# Fitting a nanobody to an aromatic patch ringed with acids

How does a protein grip a surface that is oily in one place and charged right beside it? Aromatic rings favor burial, while carboxylates are costly to take out of water unless they receive a polar partner. That was the problem posed by our target, a bacterial Activator of Hsp90 ATPase homologue 1/2-like C-terminal domain-containing protein, whose site mixed tyrosines and tryptophans with aspartates and glutamates.

The target sequence: MDELKITTEFDVPPEQVYKAWLSSKLHSEMTGVACEISGKVGGKFRAGDGYIEGVTVELEPNRRIVQKWRSKDFPADAPDSTVEILLFPIDDDGCLFQLFHTGLPAGDGDDYLEGWEEHYLEPMREFFGEFEY

The starting nanobody, 121 residues long: EVQLVESGGGLVQAGGFLRLSCELRGSTYRYGTWAWFRQAPGKEREFVAGMAGKARYAEFVKGRFTISRDNAKSTVYLQMSSLKPEDTAIYFCARGEGWSFSPDEDAFDYWGRGTQVTVSS

Folding the sequences together gives this model.
């Protein structure tokens, strides 16, 4: 199995990041692709225009999201991976964002790290934007 | 309507080099997996090189080719050096929308029409 860790910052408070992650509308807008998200514990989600699917297993409002997660690239017999997101307030209006992705298929860590950067982090920085829209 | 447009093929003498290019057009999603495959006359199409977060190569490449990409131009490249007559083939660009790389043809959603590479002895 493989794993990865991402730490970054956004210029919005944790509650905005939390809401966007769990909202079908906002998640679709920030990633630029269709997403369907129940937003509750036990709720299913599909993201990346159906490339990603899973279920939300733990929520701590505005602070923590834990999801079982798989892509269409997972081997059919591979177990779901786990994504844990931690959100911490920084300064007056910022958020420290940490993402831990564990239980990835062996050898795939670098591919998924690039995938997170290109499909999520870059769009999210633009969506939450340092240049106000 | 997504389209892959290859270029850079041609005739070259053994020991020479070529740079193949492939541009993705018609997609709003600029990131994904890339691969080059080749097919010599009378042979099955075979994997040459591919990338997602890192590059991968077929064993026969043995360091002679380098795959790279320019995400701003939605373009993948294959820099080919130390070319041999057995490298003569039609080279196909392939694009997958997934995050994880696989050399299987089934992993790729879009294919180019191919560009001919001919290596003379």
């Amino acid at each position: 199995m493989d794993e990865l860790k991402i730490t970054t910052e956004f210029d919005v408070p944790p509650e905005q990041v939390y809401k966007a992650w769990l909202s079908s509308k906002l998640h679709s807008e920030m990633t630029g692709v269709a997403c369907e998200i129940s937003g509750k514990v036990g709720g299913k989600f599909r993201a990346g225009d159906g490339y990603i699917e899973g279920v939300t297993v733990e929520l701590e409002p505005n602070r923590r999201i834990v999801q079982k997660w798989r892509s269409k690239d997972f081997p059919a017999d591979a177990p779901d991976s786990t994504v844990e997101i931690l959100l911490f307030p920084i300064d007056d209006d910022g958020c420290l964002f940490q993402l831990f992705h564990t239980g990835l298929p062996a050898g795939d860590g670098d591919d998924y790290l690039e995938g997170w950067e290109e499909h999520y982090l870059e769009p999210m920085r633009e969506f939450f934007g340092e240049f106000e829209y | 309507e997504v389209q892959l447009v290859e270029s850079g093929g041609g005739l070259v003498q053994a020991g020479g080099f070529l740079r193949l290019s492939c541009e993705l057009r018609g997609s709003t999603y600029r990131y994904g997996t890339w691969a080059w495959f080749r097919q010599a006359p009378g042979k099955e199409r075979e994997f040459v090189a591919g990338m997602a977060g890192k590059a991968r190569y077929a064993e026969f490449v043995k360091g002679r080719f380098t795959i790279s990409r320019d995400n701003a131009k939605s373009t993948v490249y294959l820099q080919m050096s130390s070319l041999k007559p057995e490298d003569t083939a039609i080279y196909f660009c392939a694009r997958g929308e997934g995050w994880s790389f696989s050399p299987d043809e089934d992993a790729f959603d879009y294919w180019g029409r191919g560009t001919q590479v001919t290596v003379s002895s």

Residues are numbered sequentially along each chain, without an antibody numbering scheme. All structures and binding outcomes here were computed predictions, and none was measured in an experiment.

At the outset, all three binding loops met the target. CDR1 lay against target Val33 and Glu118, CDR2 engaged target Asp111, and CDR3 reached the aromatic residues and Asp73. A script chose the swaps, and each candidate was built on and compared with the baseline, the best design so far.

## 1. Trp99Asp

Binder Trp99, in CDR3, sat among target Tyr51, Ile52, Trp69, Tyr112, Gly115, Trp116, His119 and Tyr120, with backbone hydrogen bonds to Tyr51 and Asp73. With aspartate there, the candidate was far less likely to bind, by the model. No reliable pose emerged. The swap probably both emptied a hydrophobic pocket and brought a negative charge to an acidic site.

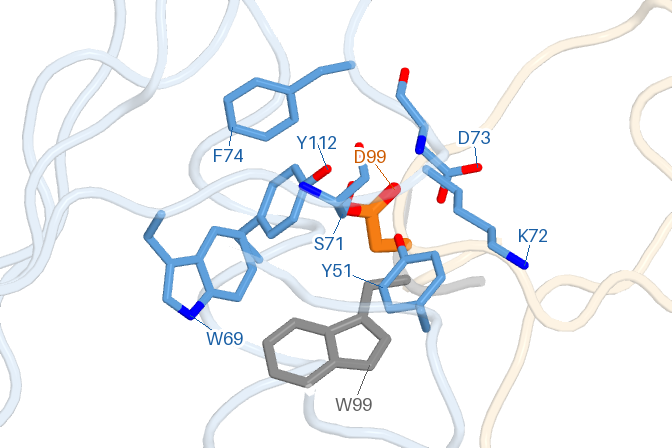
Trp99Asp is overlaid on the earlier pose, with the old side chain gray, the new one orange, and target residues including Tyr51, Trp69 and Tyr112 blue. In every panel, a dashed line is a polar contact in that particular model; the text follows the consensus of the predictions, so the two can differ.

## 2. Tyr29Trp + Gly53Arg

In CDR1, Tyr29 rested on target Val33, while in CDR2, Gly53 made a backbone hydrogen bond to target Asp111. Enlarging both gave a candidate that greatly underperformed in silico and could not be placed with confidence. Crowding may have outweighed any attraction between arginine and the nearby acids, but neither swap could be blamed alone.

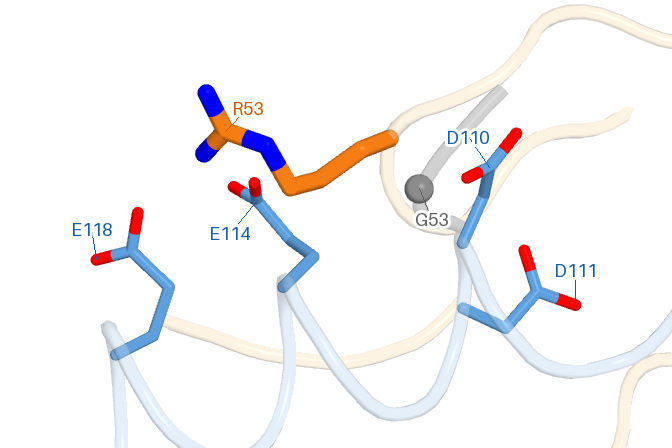
Gly53Arg is laid onto the earlier pose beside target Asp110, Asp111, Glu114 and Glu118.

## 3. Gly98Ser

Gly98 of CDR3 only grazed target Tyr51 and Asp73. The serine version was predicted to bind more weakly, and its position on the target was uncertain. Glycine takes little room and allows unusual backbone angles, so even a small side chain may have disturbed the loop.

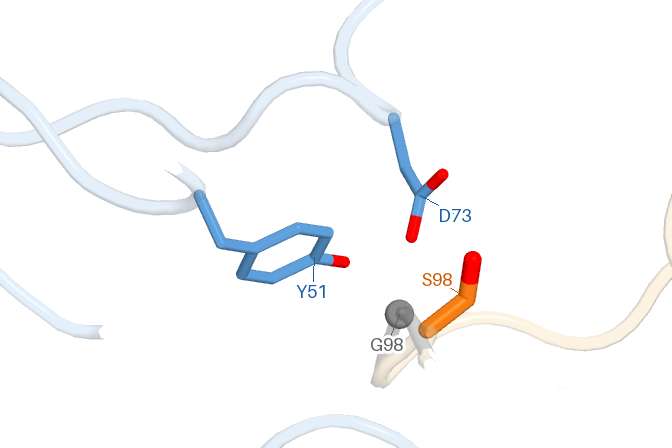
Gly98Ser is shown with target Tyr51 and Asp73.

## 4. Tyr29Leu

Here binder Tyr29, the ring lying on target Val33, became leucine. This candidate outperformed the start in silico and became the baseline.

Leu29 itself merely brushed target Asp49, but its neighbors rearranged. Binder Arg30 took over Val33, and binder Tyr31 left target Glu118 for Gly48 and Tyr51, although Trp99 lost a hydrogen bond to target His119. The benefit was probably indirect, with removal of the ring letting CDR1 settle into a better fit.

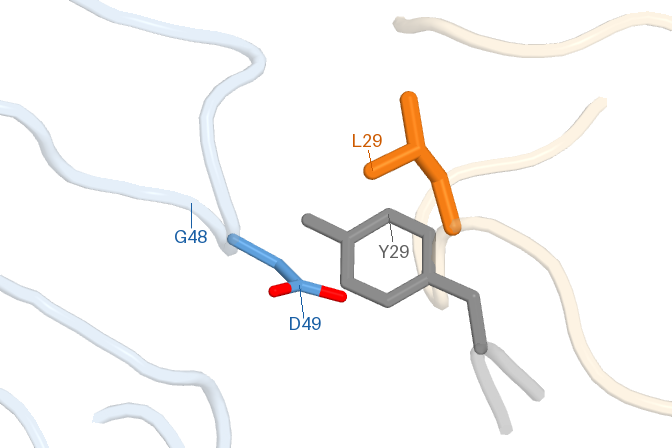
Tyr29Leu appears near target Gly48 and Asp49, with the old binder laid onto the new pose.

## 5. Glu97Tyr

Glu97 in CDR3 made only glancing contact with target Asp73. Exchanging it for tyrosine left the nanobody less likely to bind, by the model. The new ring did lie against target His119, and an acid had been removed from an acidic neighborhood, so the contacts did not explain the loss.

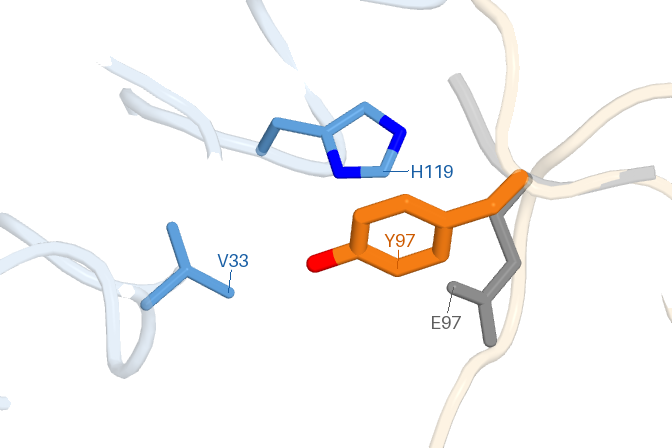
Glu97Tyr is shown with target Val33 and His119, with the old binder superimposed on the new pose.

## 6. Ala55Pro

Ala55 in CDR2 had no persistent contact with the target. With proline, the candidate performed about the same in silico, and the swap was not kept. Pro55 found no steady partner either, although binder Lys54 gained a salt bridge to target Glu114. The loop apparently tolerated proline without profiting from it.

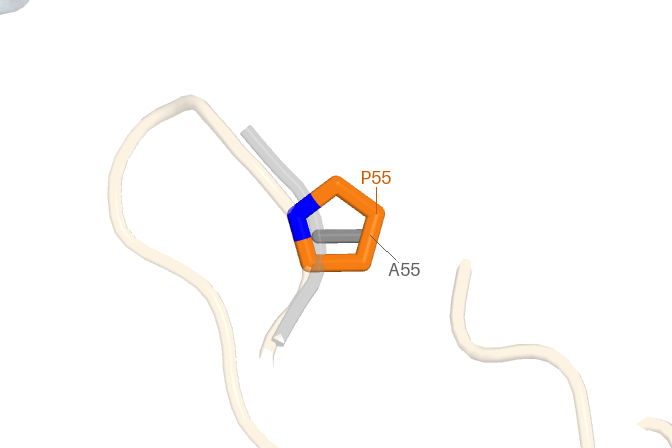
Ala55Pro is shown with no target residue close enough to draw.

## 7. Gly98Asn

Binder Gly98, still skimming target Tyr51 and Asp73, next became asparagine. The candidate was predicted to bind far more weakly, and no convincing complex formed in the model. An amide can offer hydrogen bonds, but its bulk presumably mattered more here.

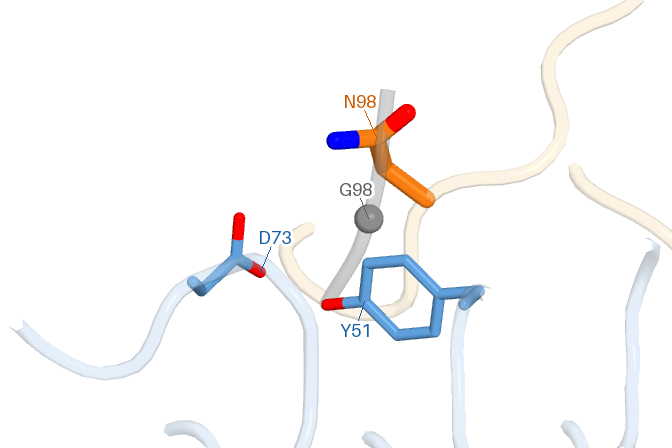
Gly98Asn is drawn beside target Tyr51 and Asp73.

## 8. Gly98Leu

The same glycine, at the edge of target Tyr51 and Asp73, was then swapped for nonpolar leucine. This candidate underperformed by a wide margin in silico, again without a dependable pose. Polar and oily replacements had both fared poorly, suggesting a constraint of space or backbone shape.

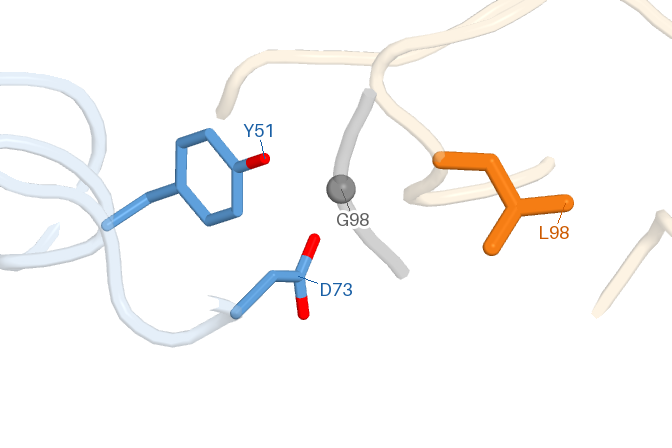
Gly98Leu appears alongside target Tyr51 and Asp73.

## 9. Tyr31Phe

Tyr31 of CDR1 leaned on target Gly48, Tyr51 and His119, and phenylalanine removed only its hydroxyl. The result was predicted to bind more weakly. The ring kept Tyr51 and His119 but lost Gly48, so the hydroxyl probably helped fill that corner of the interface.

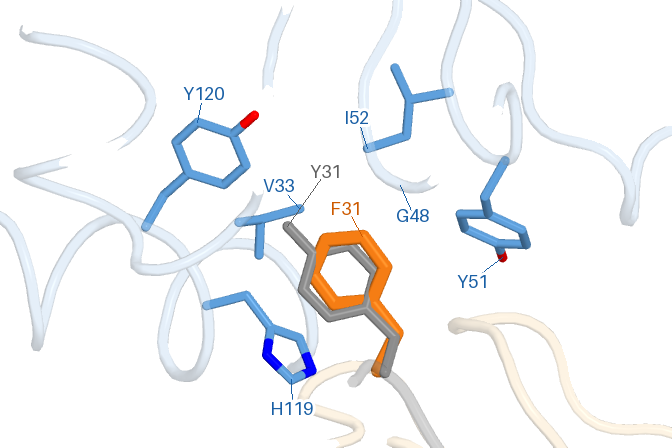
Tyr31Phe is shown among target residues including Gly48, Tyr51 and His119.

## 10. Arg30Val

Binder Arg30 covered target Val33 and hydrogen-bonded to the backbone of target Gly32. With valine, the candidate was about as likely to bind, by the model, and arginine stayed.

Val30 held on to Val33 without the hydrogen bond. Meanwhile, binder Tyr31 reached target Ile52, and binder Glu97 met target Tyr51. Either the bond was worth little or the new packing offset its loss.

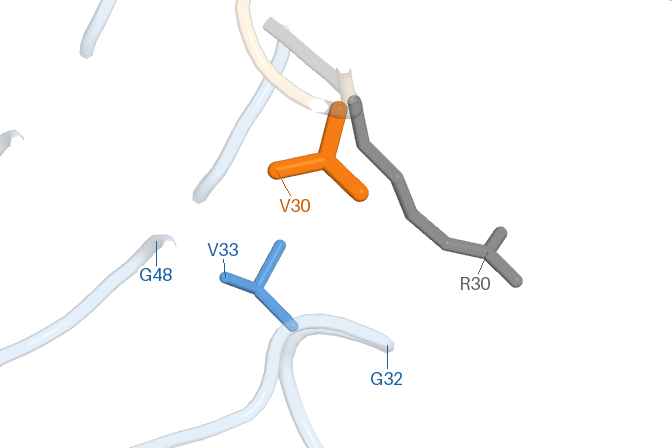
Arg30Val is drawn with target Gly32, Val33 and Gly48.

## 11. Trp99Met

Binder Trp99, enclosed by target Tyr51, Trp69, Tyr112, Trp116 and their neighbors, was replaced with hydrophobic, flexible methionine. The candidate was predicted to bind much more weakly and had no well-defined pose. Taken with the aspartate result, this suggested that the pocket needed the size and flat shape of the indole as well as its oiliness.

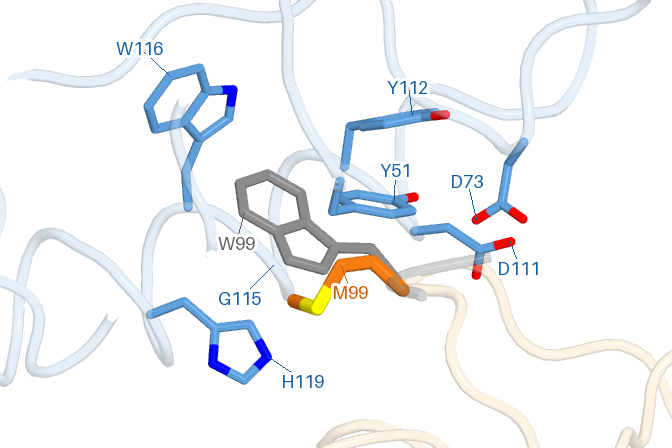
Trp99Met is overlaid on the earlier pose amid target residues including Tyr51, Tyr112, Trp116 and His119.

## 12. Leu29Tyr + Ala55Thr

Binder Leu29 lightly touched target Asp49, and Ala55 had no lasting partner. Restoring the tyrosine while adding threonine gave a candidate that underperformed the baseline in silico.

Tyr29 reclaimed target Val33 from Arg30, and Tyr31 went back to target Glu118, giving up Gly48 and Tyr51. Thr55 made no stable contact. This reversal of candidate 4 pointed to the tyrosine, though a cost from threonine could not be excluded.

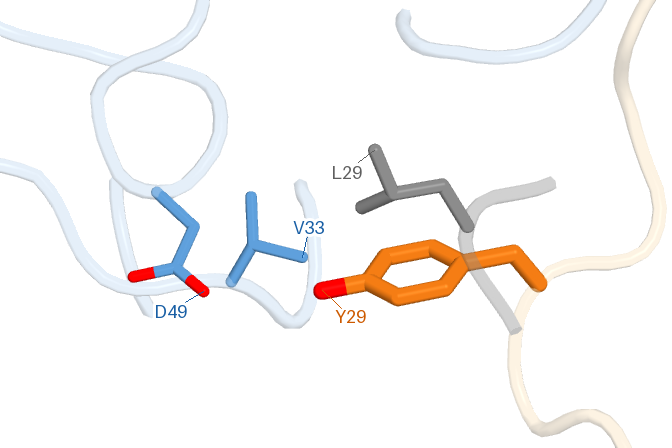
Leu29Tyr appears with target Val33 and Asp49, with the old binder placed on the new pose.

## 13. Ser100Arg

Ser100 in CDR3 sat against target Asp73 and made a backbone hydrogen bond to it. With arginine, the nanobody was predicted to bind more tightly, and Arg100 joined Leu29 in the baseline.

Arginine kept those contacts and added packing and a salt bridge with target Asp108. Binder Glu97 gained target Tyr51 and a salt bridge to target Lys72, and Tyr31 gained target Ile52, while Trp99 lost its backbone bond to Asp73. A long, positive side chain plausibly suited this acidic rim.

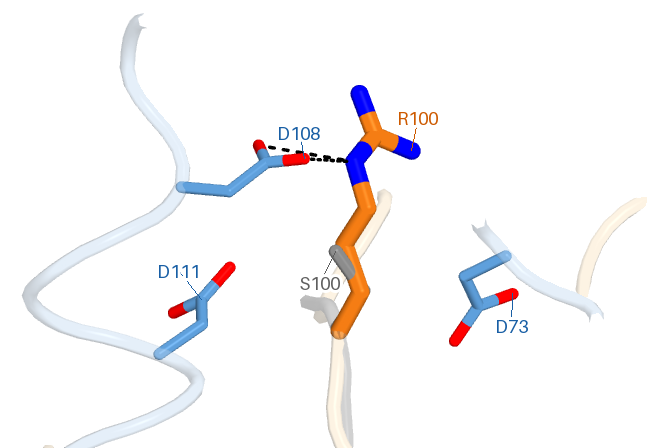
Ser100Arg is shown with target Asp73, Asp108 and Asp111.

## 14. Tyr31Thr + Gly98Arg

By now binder Tyr31 touched target Val33, Gly48, Tyr51, Ile52 and His119, while Gly98 just reached Tyr51 and Asp73. The double swap made the candidate far less likely to bind, by the model.

The pose shifted. Thr31 hydrogen-bonded to target Glu118, and Arg98 lay on Tyr51 and formed a salt bridge with Asp73. Binder Arg30 and Lys54 let go of target Val33 and Glu114, respectively. The new polar contacts apparently could not repay the lost fit, although the two swaps' effects could not be separated.

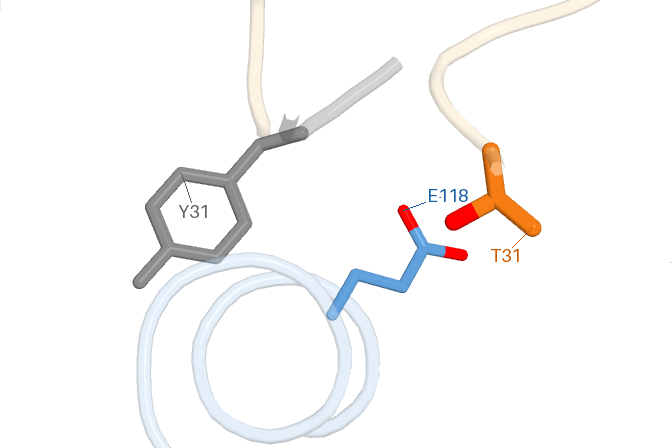
Tyr31Thr is drawn beside target Glu118, with the old binder laid onto the new pose.

## 15. Gly98Arg + Arg100Gly

This pair moved the arginine along CDR3. Beforehand, Gly98 grazed target Tyr51 and Asp73, and Arg100 held target Asp73 and Asp108. The candidate heavily underperformed in silico and yielded no trustworthy pose. Net charge was unchanged, so placement seemed to matter, with both the lost glycine and the lost salt bridge as possible causes.

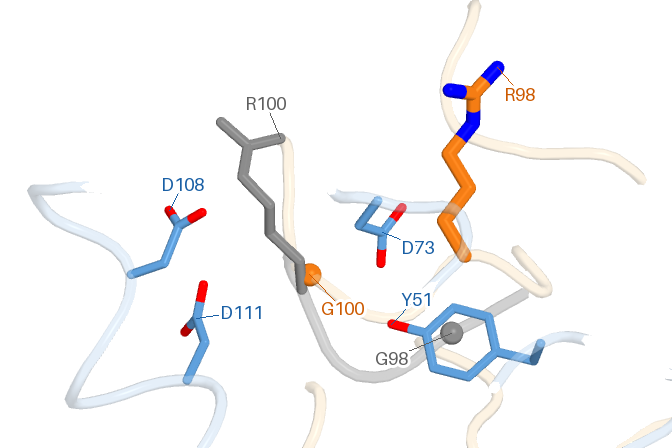
Gly98Arg + Arg100Gly is overlaid on the earlier pose near target Tyr51, Asp73, Asp108 and Asp111.

## 16. Gly53Leu + Arg100Asn

Gly53 in CDR2 now scarcely touched target Glu114 and Glu118, while binder Arg100 engaged target Asp73 and Asp108. With leucine and asparagine in their places, the candidate was predicted to bind far more tightly, and both swaps were kept.

Leu53 lay along the target helix against Glu114, Glu117 and Glu118, with backbone hydrogen bonds to Glu114 and Glu118. Asn100 nestled against target Asp73, Asp111 and Tyr112, hydrogen-bonding to the tyrosine. The salt bridge to Asp108 disappeared, as did binder Arg56's bridge to Asp111 and Glu97's contact with Tyr51.

Why might leucine suit glutamates? Their charged tips sit on hydrocarbon stems, which it could cover, while the compact asparagine may have fitted closely beside the pocket. Neither swap was tried alone, so the credit belonged to the pair.

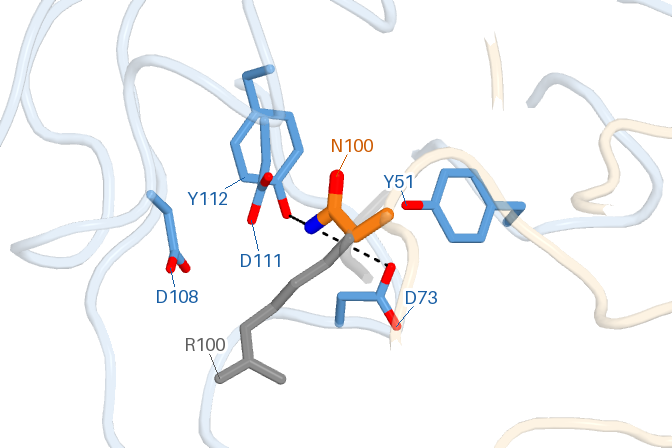
Arg100Asn is shown with target Tyr51, Asp73, Asp108, Asp111 and Tyr112.

## What the predictions favored

The best design was candidate 16, which carried Tyr29Leu + Gly53Leu + Ser100Asn relative to the start and far outperformed it in silico, with a confidently modelled interface.

Its sequence: EVQLVESGGGLVQAGGFLRLSCELRGSTLRYGTWAWFRQAPGKEREFVAGMALKARYAEFVKGRFTISRDNAKSTVYLQMSSLKPEDTAIYFCARGEGWNFSPDEDAFDYWGRGTQVTVSS

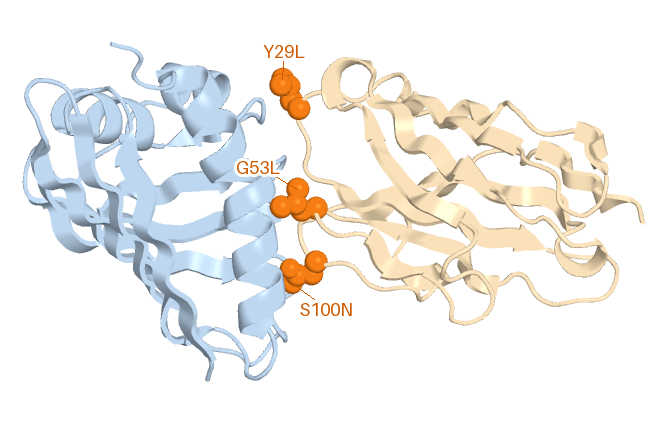
The whole final complex is shown with the target pale blue, the binder pale orange, and side chains that differ from the start as orange spheres.

For the target's aromatic patch, the predictions favored tryptophan at binder position 99, glycine beside it at 98, and tyrosine at 31 against target Gly48, Tyr51 and His119. Leucine at 29 seemed to let that tyrosine settle, while position 30 tolerated valine and 55 tolerated proline.

For the acidic rim, they favored leucine at 53 together with asparagine at 100, where arginine had also improved on serine. In the final model, binder Lys54 and Arg56 held target Glu114, and framework Arg69 paired with target Glu118.

The predictions argued against replacing binder Trp99, adding a side chain at 98, stripping the hydroxyl from Tyr31, or putting an aromatic ring at 29 or 97. Adding positive charge was not enough in itself, even on this acidic surface. The modelled target favored a filled aromatic pocket and close packing around it, with polar partners placed where they preserved that fit.